User: The target is the bacterial RNA-binding protein KhpA: MAVTDAVELIVKMLVKYPEDVGIQVNSFEPEEEDLSQLDISLQVHPDDRGRVIGRRGKTINALRTVIKAAAVKSQQRINIEVLDN

The starting binder is a nanobody: QVQLVESGGGSVQAGGSLRLSCAASGNLSNVLAYGWFRQAPGKEREGVAALRSSDGSTYYADSVKGRFTVSLDNAKNTVYLQMNSLKPEDTALYYCAASNSINPKYILRPSLYQYWGQGTQVTVSA

This is the structural model for those sequences.
Amino acid sequence: MAVTDAVELIVKMLVKYPEDVGIQVNSFEPEEEDLSQLDISLQVHPDDRGRVIGRRGKTINALRTVIKAAAVKSQQRINIEVLDN
Amino acid sequence: QVQLVESGGGSVQAGGSLRLSCAASGNLSNVLAYGWFRQAPGKEREGVAALRSSDGSTYYADSVKGRFTVSLDNAKNTVYLQMNSLKPEDTALYYCAASNSINPKYILRPSLYQYWGQGTQVTVSA
Repeated sequence: MAVTDAVELIVKMLVKYPEDVGIQVNSFEPEEEDLSQLDISLQVHPDDRGRVIGRRGKTINALRTVIKAAAVKSQQRINIEVLDN
Repeated sequence: QVQLVESGGGSVQAGGSLRLSCAASGNLSNVLAYGWFRQAPGKEREGVAALRSSDGSTYYADSVKGRFTVSLDNAKNTVYLQMNSLKPEDTALYYCAASNSINPKYILRPSLYQYWGQGTQVTVSA
């Protein structure tokens, strides 16, 4: 299971409108040696943004923490953001 | 960074079949969806069929359901569109597309897709 599949699964479980969940990914090989970077952008129904972010960002930060821990073996730097719409 | 090359287009009479191929190359690790689109003269480009790369789930426009089948050969990085029971209304330039996004609600919309092939012509005569 790819990291992006895990993010999608968790977000769909958090939201009222799982059919509106979208994921966009970009990966970069920053230069030479360092970790590659994987940027994950989440699109959700406007009414669900608060559920995904959580009070003071606690929910989205918990998601970041879990996904970054799961991605250690892949040697990727993970960034996760929720898109404004 | 992703290249797509379509092949298999041609002319066929109504009721016939064609199989389109789309060879994908480049950095495919972030491709989350593949799609087939078509555009007839004077019309907008429309989604025909799409496939989620992670699990092979397929999506079809109502106009082609039951007649067309999209599939992916991961070993060859090639997406296929099997077109059966072709009708004159299927005449169009067919495009293969790839996206680094997945959103089932929009998977048949061209705006979800960042990478496009050059197109292959399909002509169905009455």

Where does it sit?

Model: Along the target's strand from Gly22 to Ser27, and beside helical residues including Asp5, Glu8, Lys12, Glu19 and Asp20. Numbering is sequential along each chain, not an antibody scheme. Every structure here, and every gain, loss or tie, is a computational estimate. Each mutant is compared with the template, the best design so far.

User: In the binder, Arg52 of CDR2 forms a salt bridge with target Glu8, near the like-charged Lys12. Ile102 of CDR3 packs against target Ile23 and pairs with its backbone. With arginine 52 to lysine and isoleucine 102 to valine, how would it fare?

Model: Likely worse than the template. No reliable pose emerges, so contacts cannot explain the loss.

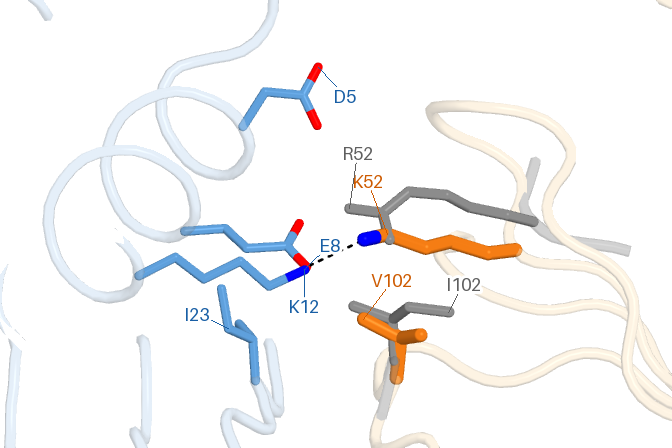
Arginine 52 to lysine and isoleucine 102 to valine near Glu8 and Ile23, with old side chains gray, new ones orange and target residues blue. These views use one predicted model apiece and draw its polar contacts as dashes; the text goes by what most predictions agree on, which may be fewer bonds.

User: Binder Pro104 grazes target Val21. Is the effect of proline 104 to histidine, with arginine 52 to lysine, positive, negative or null?

Model: Predicted positive, so this becomes the template. Lys52 bridges both target Asp5 and Glu8, His104 rests against Glu19, and binder Asn30 adds packing on Asn26 and Ser27. Lysine plausibly suits the acidic pair, but either substitution could be responsible.

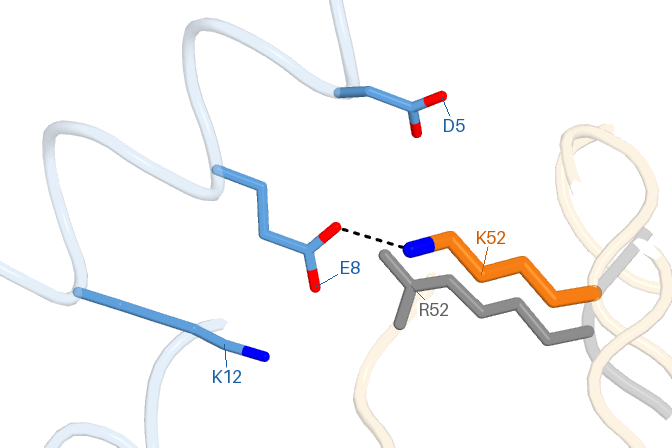
Arginine 52 to lysine near Asp5, Glu8 and Lys12.

User: Binder Asn103 lies against target Gly22, and His104 against Glu19. How does asparagine 103 to serine with histidine 104 to asparagine stack up?

Model: Far behind in predicted binding, with no dependable pose. Both side chains shrink and may lose reach.

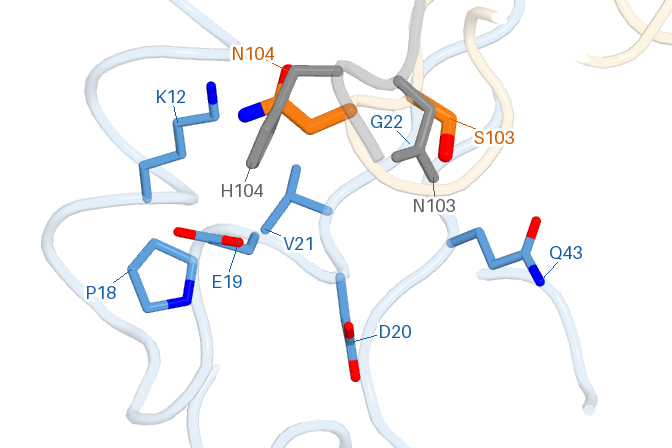
Asparagine 103 to serine and histidine 104 to asparagine near Glu19, Val21 and Gly22.

User: How would histidine 104 to glutamine fare alone, replacing the ring against target Glu19?

Model: Likely better, and it is carried forward. Gln104 only brushes target Lys12, Glu19 and Val21. A flexible, neutral amide may suit these mixed charges, though such light contacts explain little.

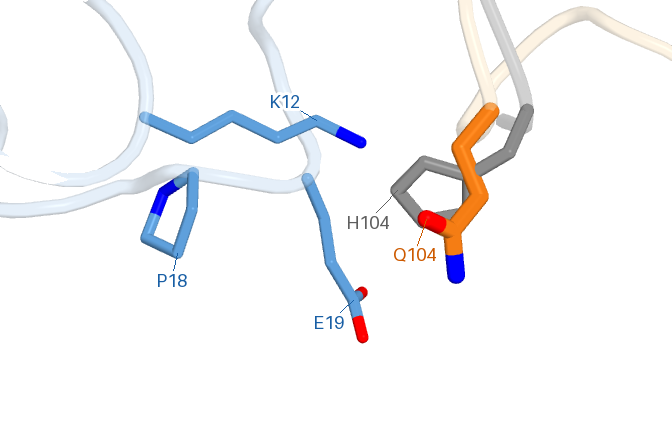
Histidine 104 to glutamine near Lys12, Pro18 and Glu19.

User: Binder Ser54 hydrogen-bonds to target Asp5, and Asn100 to Asn26 and the Val25 backbone. What is the effect of serine 54 to glutamate with asparagine 100 to arginine?

Model: Strongly negative in the prediction, without a credible pose. Glutamate may repel Asp5, and arginine may be too long to bond along the strand.

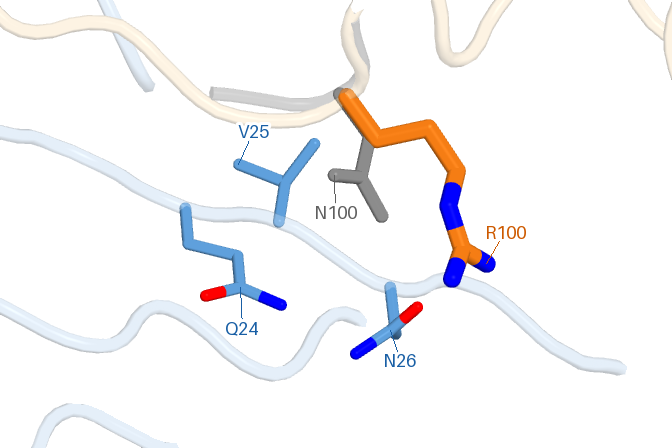
Asparagine 100 to arginine, overlaid on the earlier pose, near Gln24, Val25 and Asn26.

User: In CDR1, Asn30 lies along target Val25 to Ser27 and hydrogen-bonds to Ser27. Ile102 still holds Ile23. Where does asparagine 30 to valine with isoleucine 102 to valine stand?

Model: Behind the template, as modelled. Val102 keeps both Ile23 contacts, but Val30 loses Asn26 and the hydrogen bond, and binder Lys52 nears target Lys12. The lost polar bond may matter, though both mutants containing Val102 fall behind.

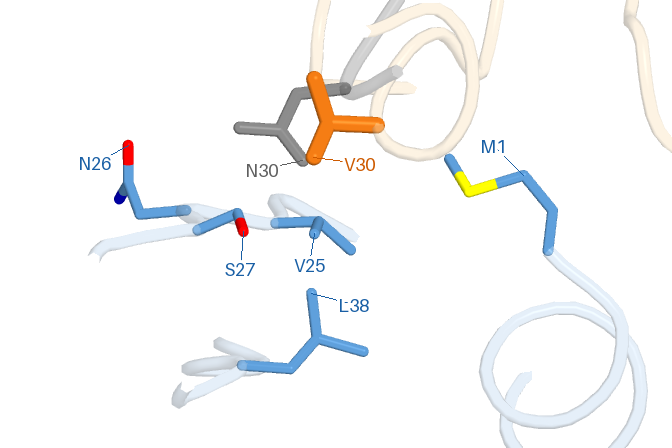
Asparagine 30 to valine near Val25, Asn26 and Ser27.

User: Binder Leu32 packs against target Val25. How would leucine 32 to methionine do?

Model: Likely worse. Met32 also reaches target Thr4, while binder Asn30 gains a bond to the Ser27 backbone but leaves Val25. The longer side chain may displace its neighbour.

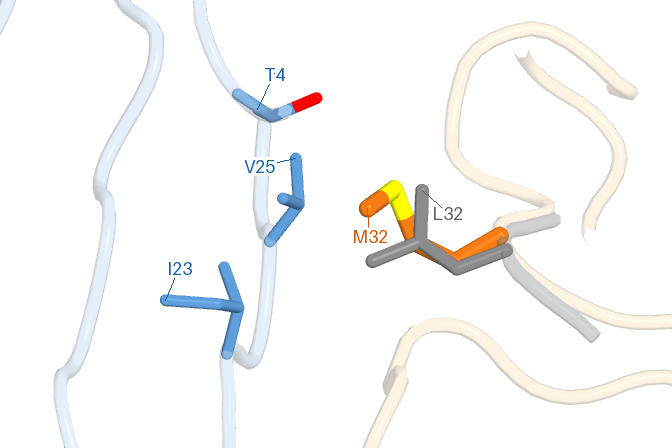
Leucine 32 to methionine near Thr4, Ile23 and Val25.

User: Binder Ser29 skims target Ser27, while Asn30 and Asn100 bond to the strand. What effect do serine 29 to aspartate, asparagine 30 to aspartate and asparagine 100 to aspartate have together?

Model: A large negative one is predicted, and the pose is unresolved. Three new negative charges probably suit this acidic target poorly, and aspartate lacks asparagine's side-chain hydrogen-bond donor.

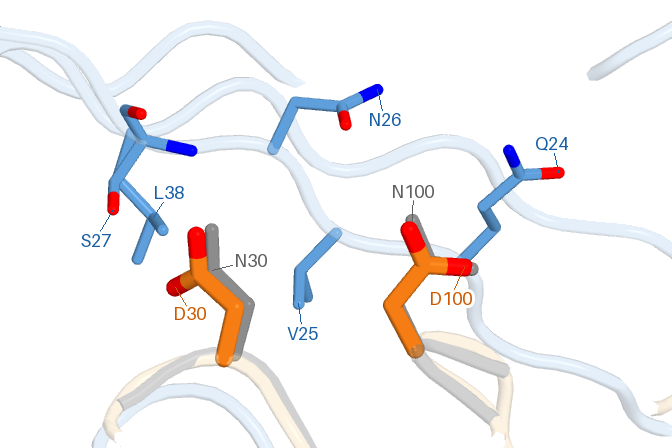
Asparagine 30 to aspartate and asparagine 100 to aspartate, overlaid on the earlier pose, near Val25, Asn26 and Ser27.

User: Ser54 has that hydrogen bond to target Asp5. How does serine 54 to phenylalanine compare?

Model: It trails in predicted binding. The ring packs against target Ala2 and Asp5 but cannot make the bond. Binder Ile102 also loses its Ile23 packing, and Lys52 approaches target Lys12. The hydroxyl seems more useful than bulk.

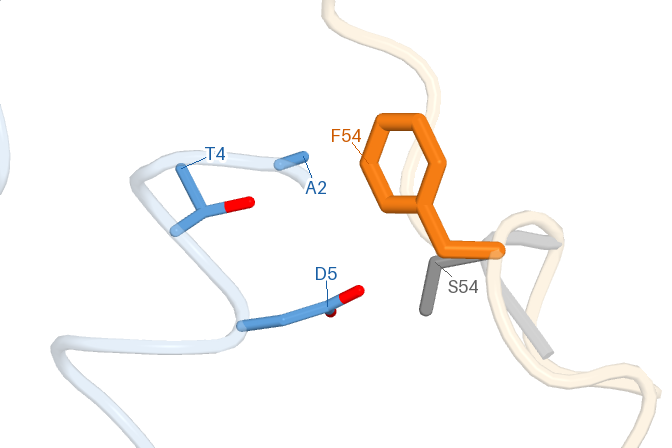
Serine 54 to phenylalanine near Ala2, Thr4 and Asp5.

User: Again replacing light contact with target Ser27 and the Asp5 bond, how would serine 29 to tyrosine with serine 54 to arginine fare?

Model: Likely far worse, with no trustworthy pose. Arginine could complement Asp5 in charge, but either large side chain may crowd the interface.

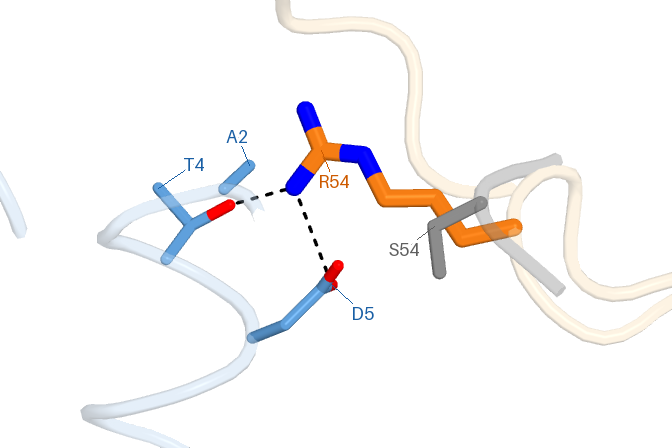
Serine 54 to arginine near Ala2, Thr4 and Asp5.

User: Ser54, Ile102 and Asn103 meet target Asp5, Ile23 and Gly22 respectively. What is the effect of serine 54 to threonine, isoleucine 102 to phenylalanine and asparagine 103 to glutamine?

Model: Predicted positive, and all three enter the template. Thr54 keeps the Asp5 bond. Phe102 retains backbone pairing with Ile23 but packs against Glu8. Gln103 covers Asp20 to Gly22 and bonds to the Asp20 backbone, plausibly through its extra length. Binder Ser29 and Asn30 also gain bonds to Ser27. No single substitution can take the credit.

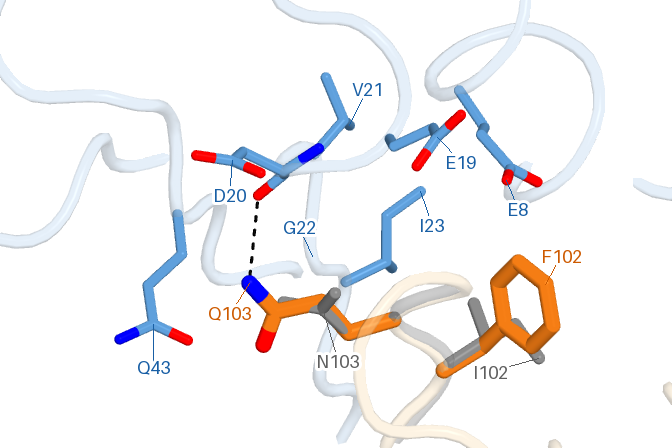
Isoleucine 102 to phenylalanine and asparagine 103 to glutamine near Glu8, Asp20, Gly22 and Ile23.

User: Asn100 and Phe102 pair with the backbones of target Val25 and Ile23. How does asparagine 100 to leucine with phenylalanine 102 to leucine stack up?

Model: Far behind, by prediction, and no pose is convincing. Leucine can still make backbone bonds, so the loss may reflect side-chain shape or the missing amide.

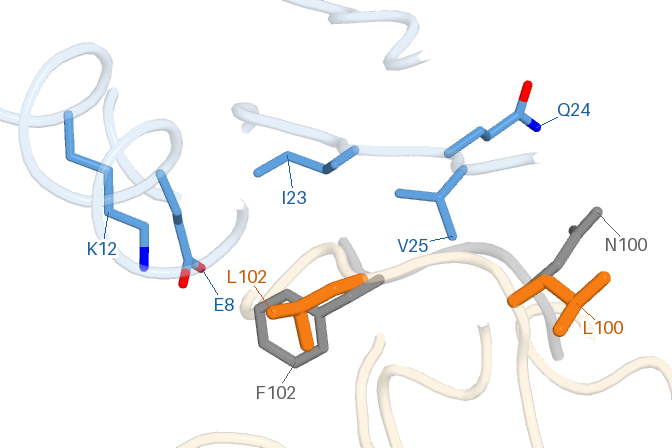
Asparagine 100 to leucine and phenylalanine 102 to leucine near Glu8, Ile23 and Val25.

User: Binder Ala33 has no lasting target contact, while Phe102 leans on target Glu8. How would alanine 33 to valine with phenylalanine 102 to isoleucine do?

Model: Likely on par, so the template stays. Val33 still has no steady contact, Ile102 packs and pairs with Ile23, and binder Gln104 gains a bond to target Lys12. The aromatic ring appears dispensable.

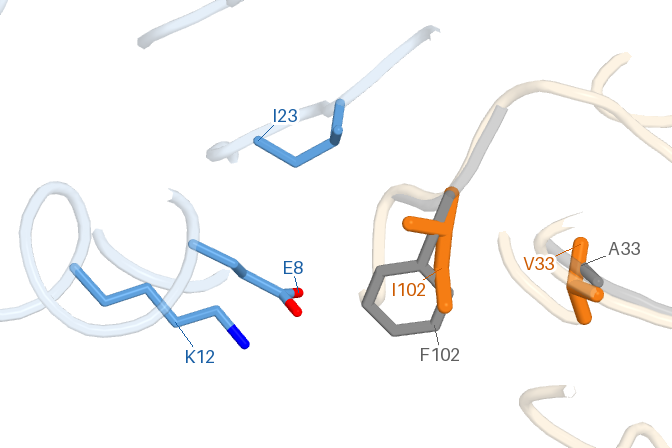
Alanine 33 to valine and phenylalanine 102 to isoleucine, with Glu8, Lys12 and Ile23.

User: Binder Asp55 just reaches target Asp5. What effect does aspartate 55 to lysine have alongside phenylalanine 102 to aspartate, replacing the ring on Glu8?

Model: Strongly negative, as computed, with no settled pose. Asp102 would put like charge beside Glu8, perhaps masking any benefit from Lys55.

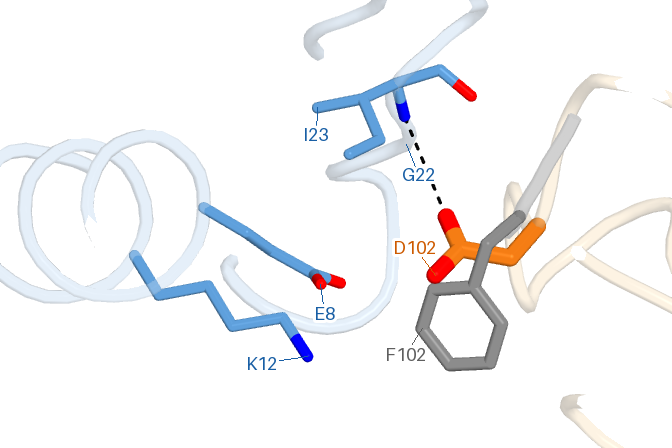
Phenylalanine 102 to aspartate near Glu8, Lys12 and Ile23.

User: Gln103 bonds to the target's Asp20 backbone, and Gln104 brushes Lys12, Glu19 and Val21. Lys105 pairs with the Glu19 backbone and forms a salt bridge with Asp20. Where do glutamine 103 to isoleucine, glutamine 104 to proline and lysine 105 to arginine together stand?

Model: Far behind in modelled binding. Arg105 keeps both interactions and adds packing, but Ile103 touches only Gly22, and Pro104 loses Lys12. Losing the two glutamines is the likelier cause.

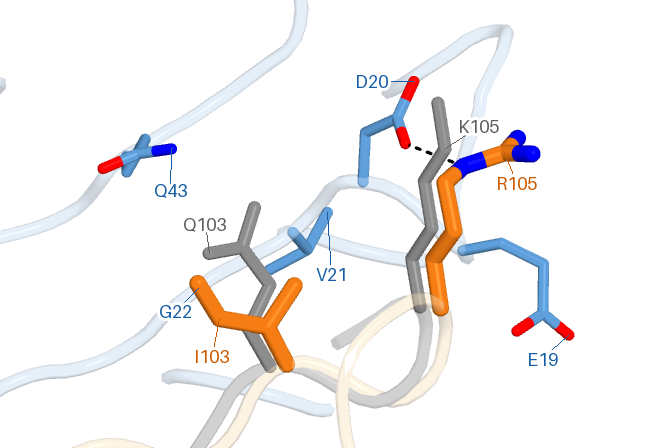
Glutamine 103 to isoleucine and lysine 105 to arginine near Glu19, Asp20 and Gly22.

User: Binder Leu32 now packs against target Ile23 and Val25, and Ser101 against Gln24. How would leucine 32 to valine with serine 101 to leucine fare?

Model: Likely better, and both are kept. Val32 touches only Val25, while Leu101 spreads across Gly22, Ile23 and Gln24. Broader coverage of the strand may explain the gain, though neither substitution is isolated.

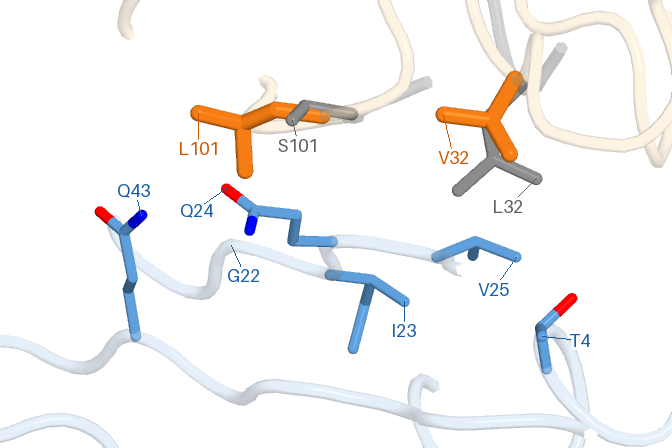
Leucine 32 to valine and serine 101 to leucine near Gly22, Ile23, Gln24 and Val25.

User: Which design is best overall?

Model: That last mutant, predicted to bind far better than the start, with moderate confidence in its interface: QVQLVESGGGSVQAGGSLRLSCAASGNLSNVVAYGWFRQAPGKEREGVAALKSTDGSTYYADSVKGRFTVSLDNAKNTVYLQMNSLKPEDTALYYCAASNLFQQKYILRPSLYQYWGQGTQVTVSA

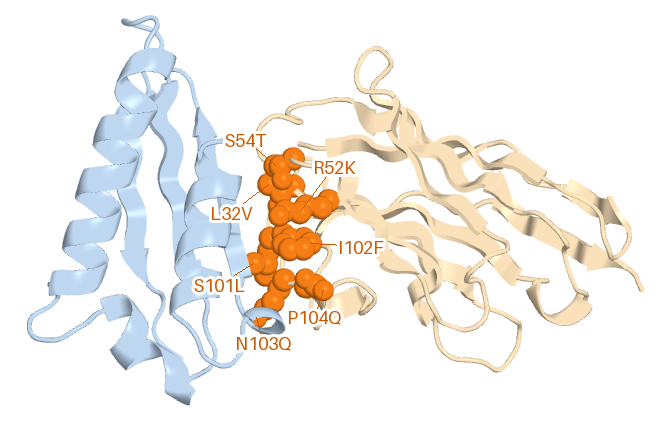
The final complex, with the target pale blue, the binder pale orange and side chains differing from the start as orange spheres.

User: What does this target want from a binder?

Model: The predictions favor a CDR3 whose backbone pairs with target Val25, Ile23 and Glu19 through binder positions 100, 102 and 105. They favor asparagine at 100, leucine at 101, phenylalanine or isoleucine at 102, glutamines at 103 and 104, and a positive charge at 105 for Asp20.

On the helix, they favor lysine at binder position 52 for target Asp5 and Glu8, and a small hydroxyl at 54. In CDR1, they favor serine 29 and asparagine 30 bonding to target Ser27, with a compact hydrophobic residue at 32 against Val25.

They disfavor added negative charge, bulk at 54, methionine at 32 and replacing Asn100. Most of these preferences come from combined substitutions, so they remain inferences.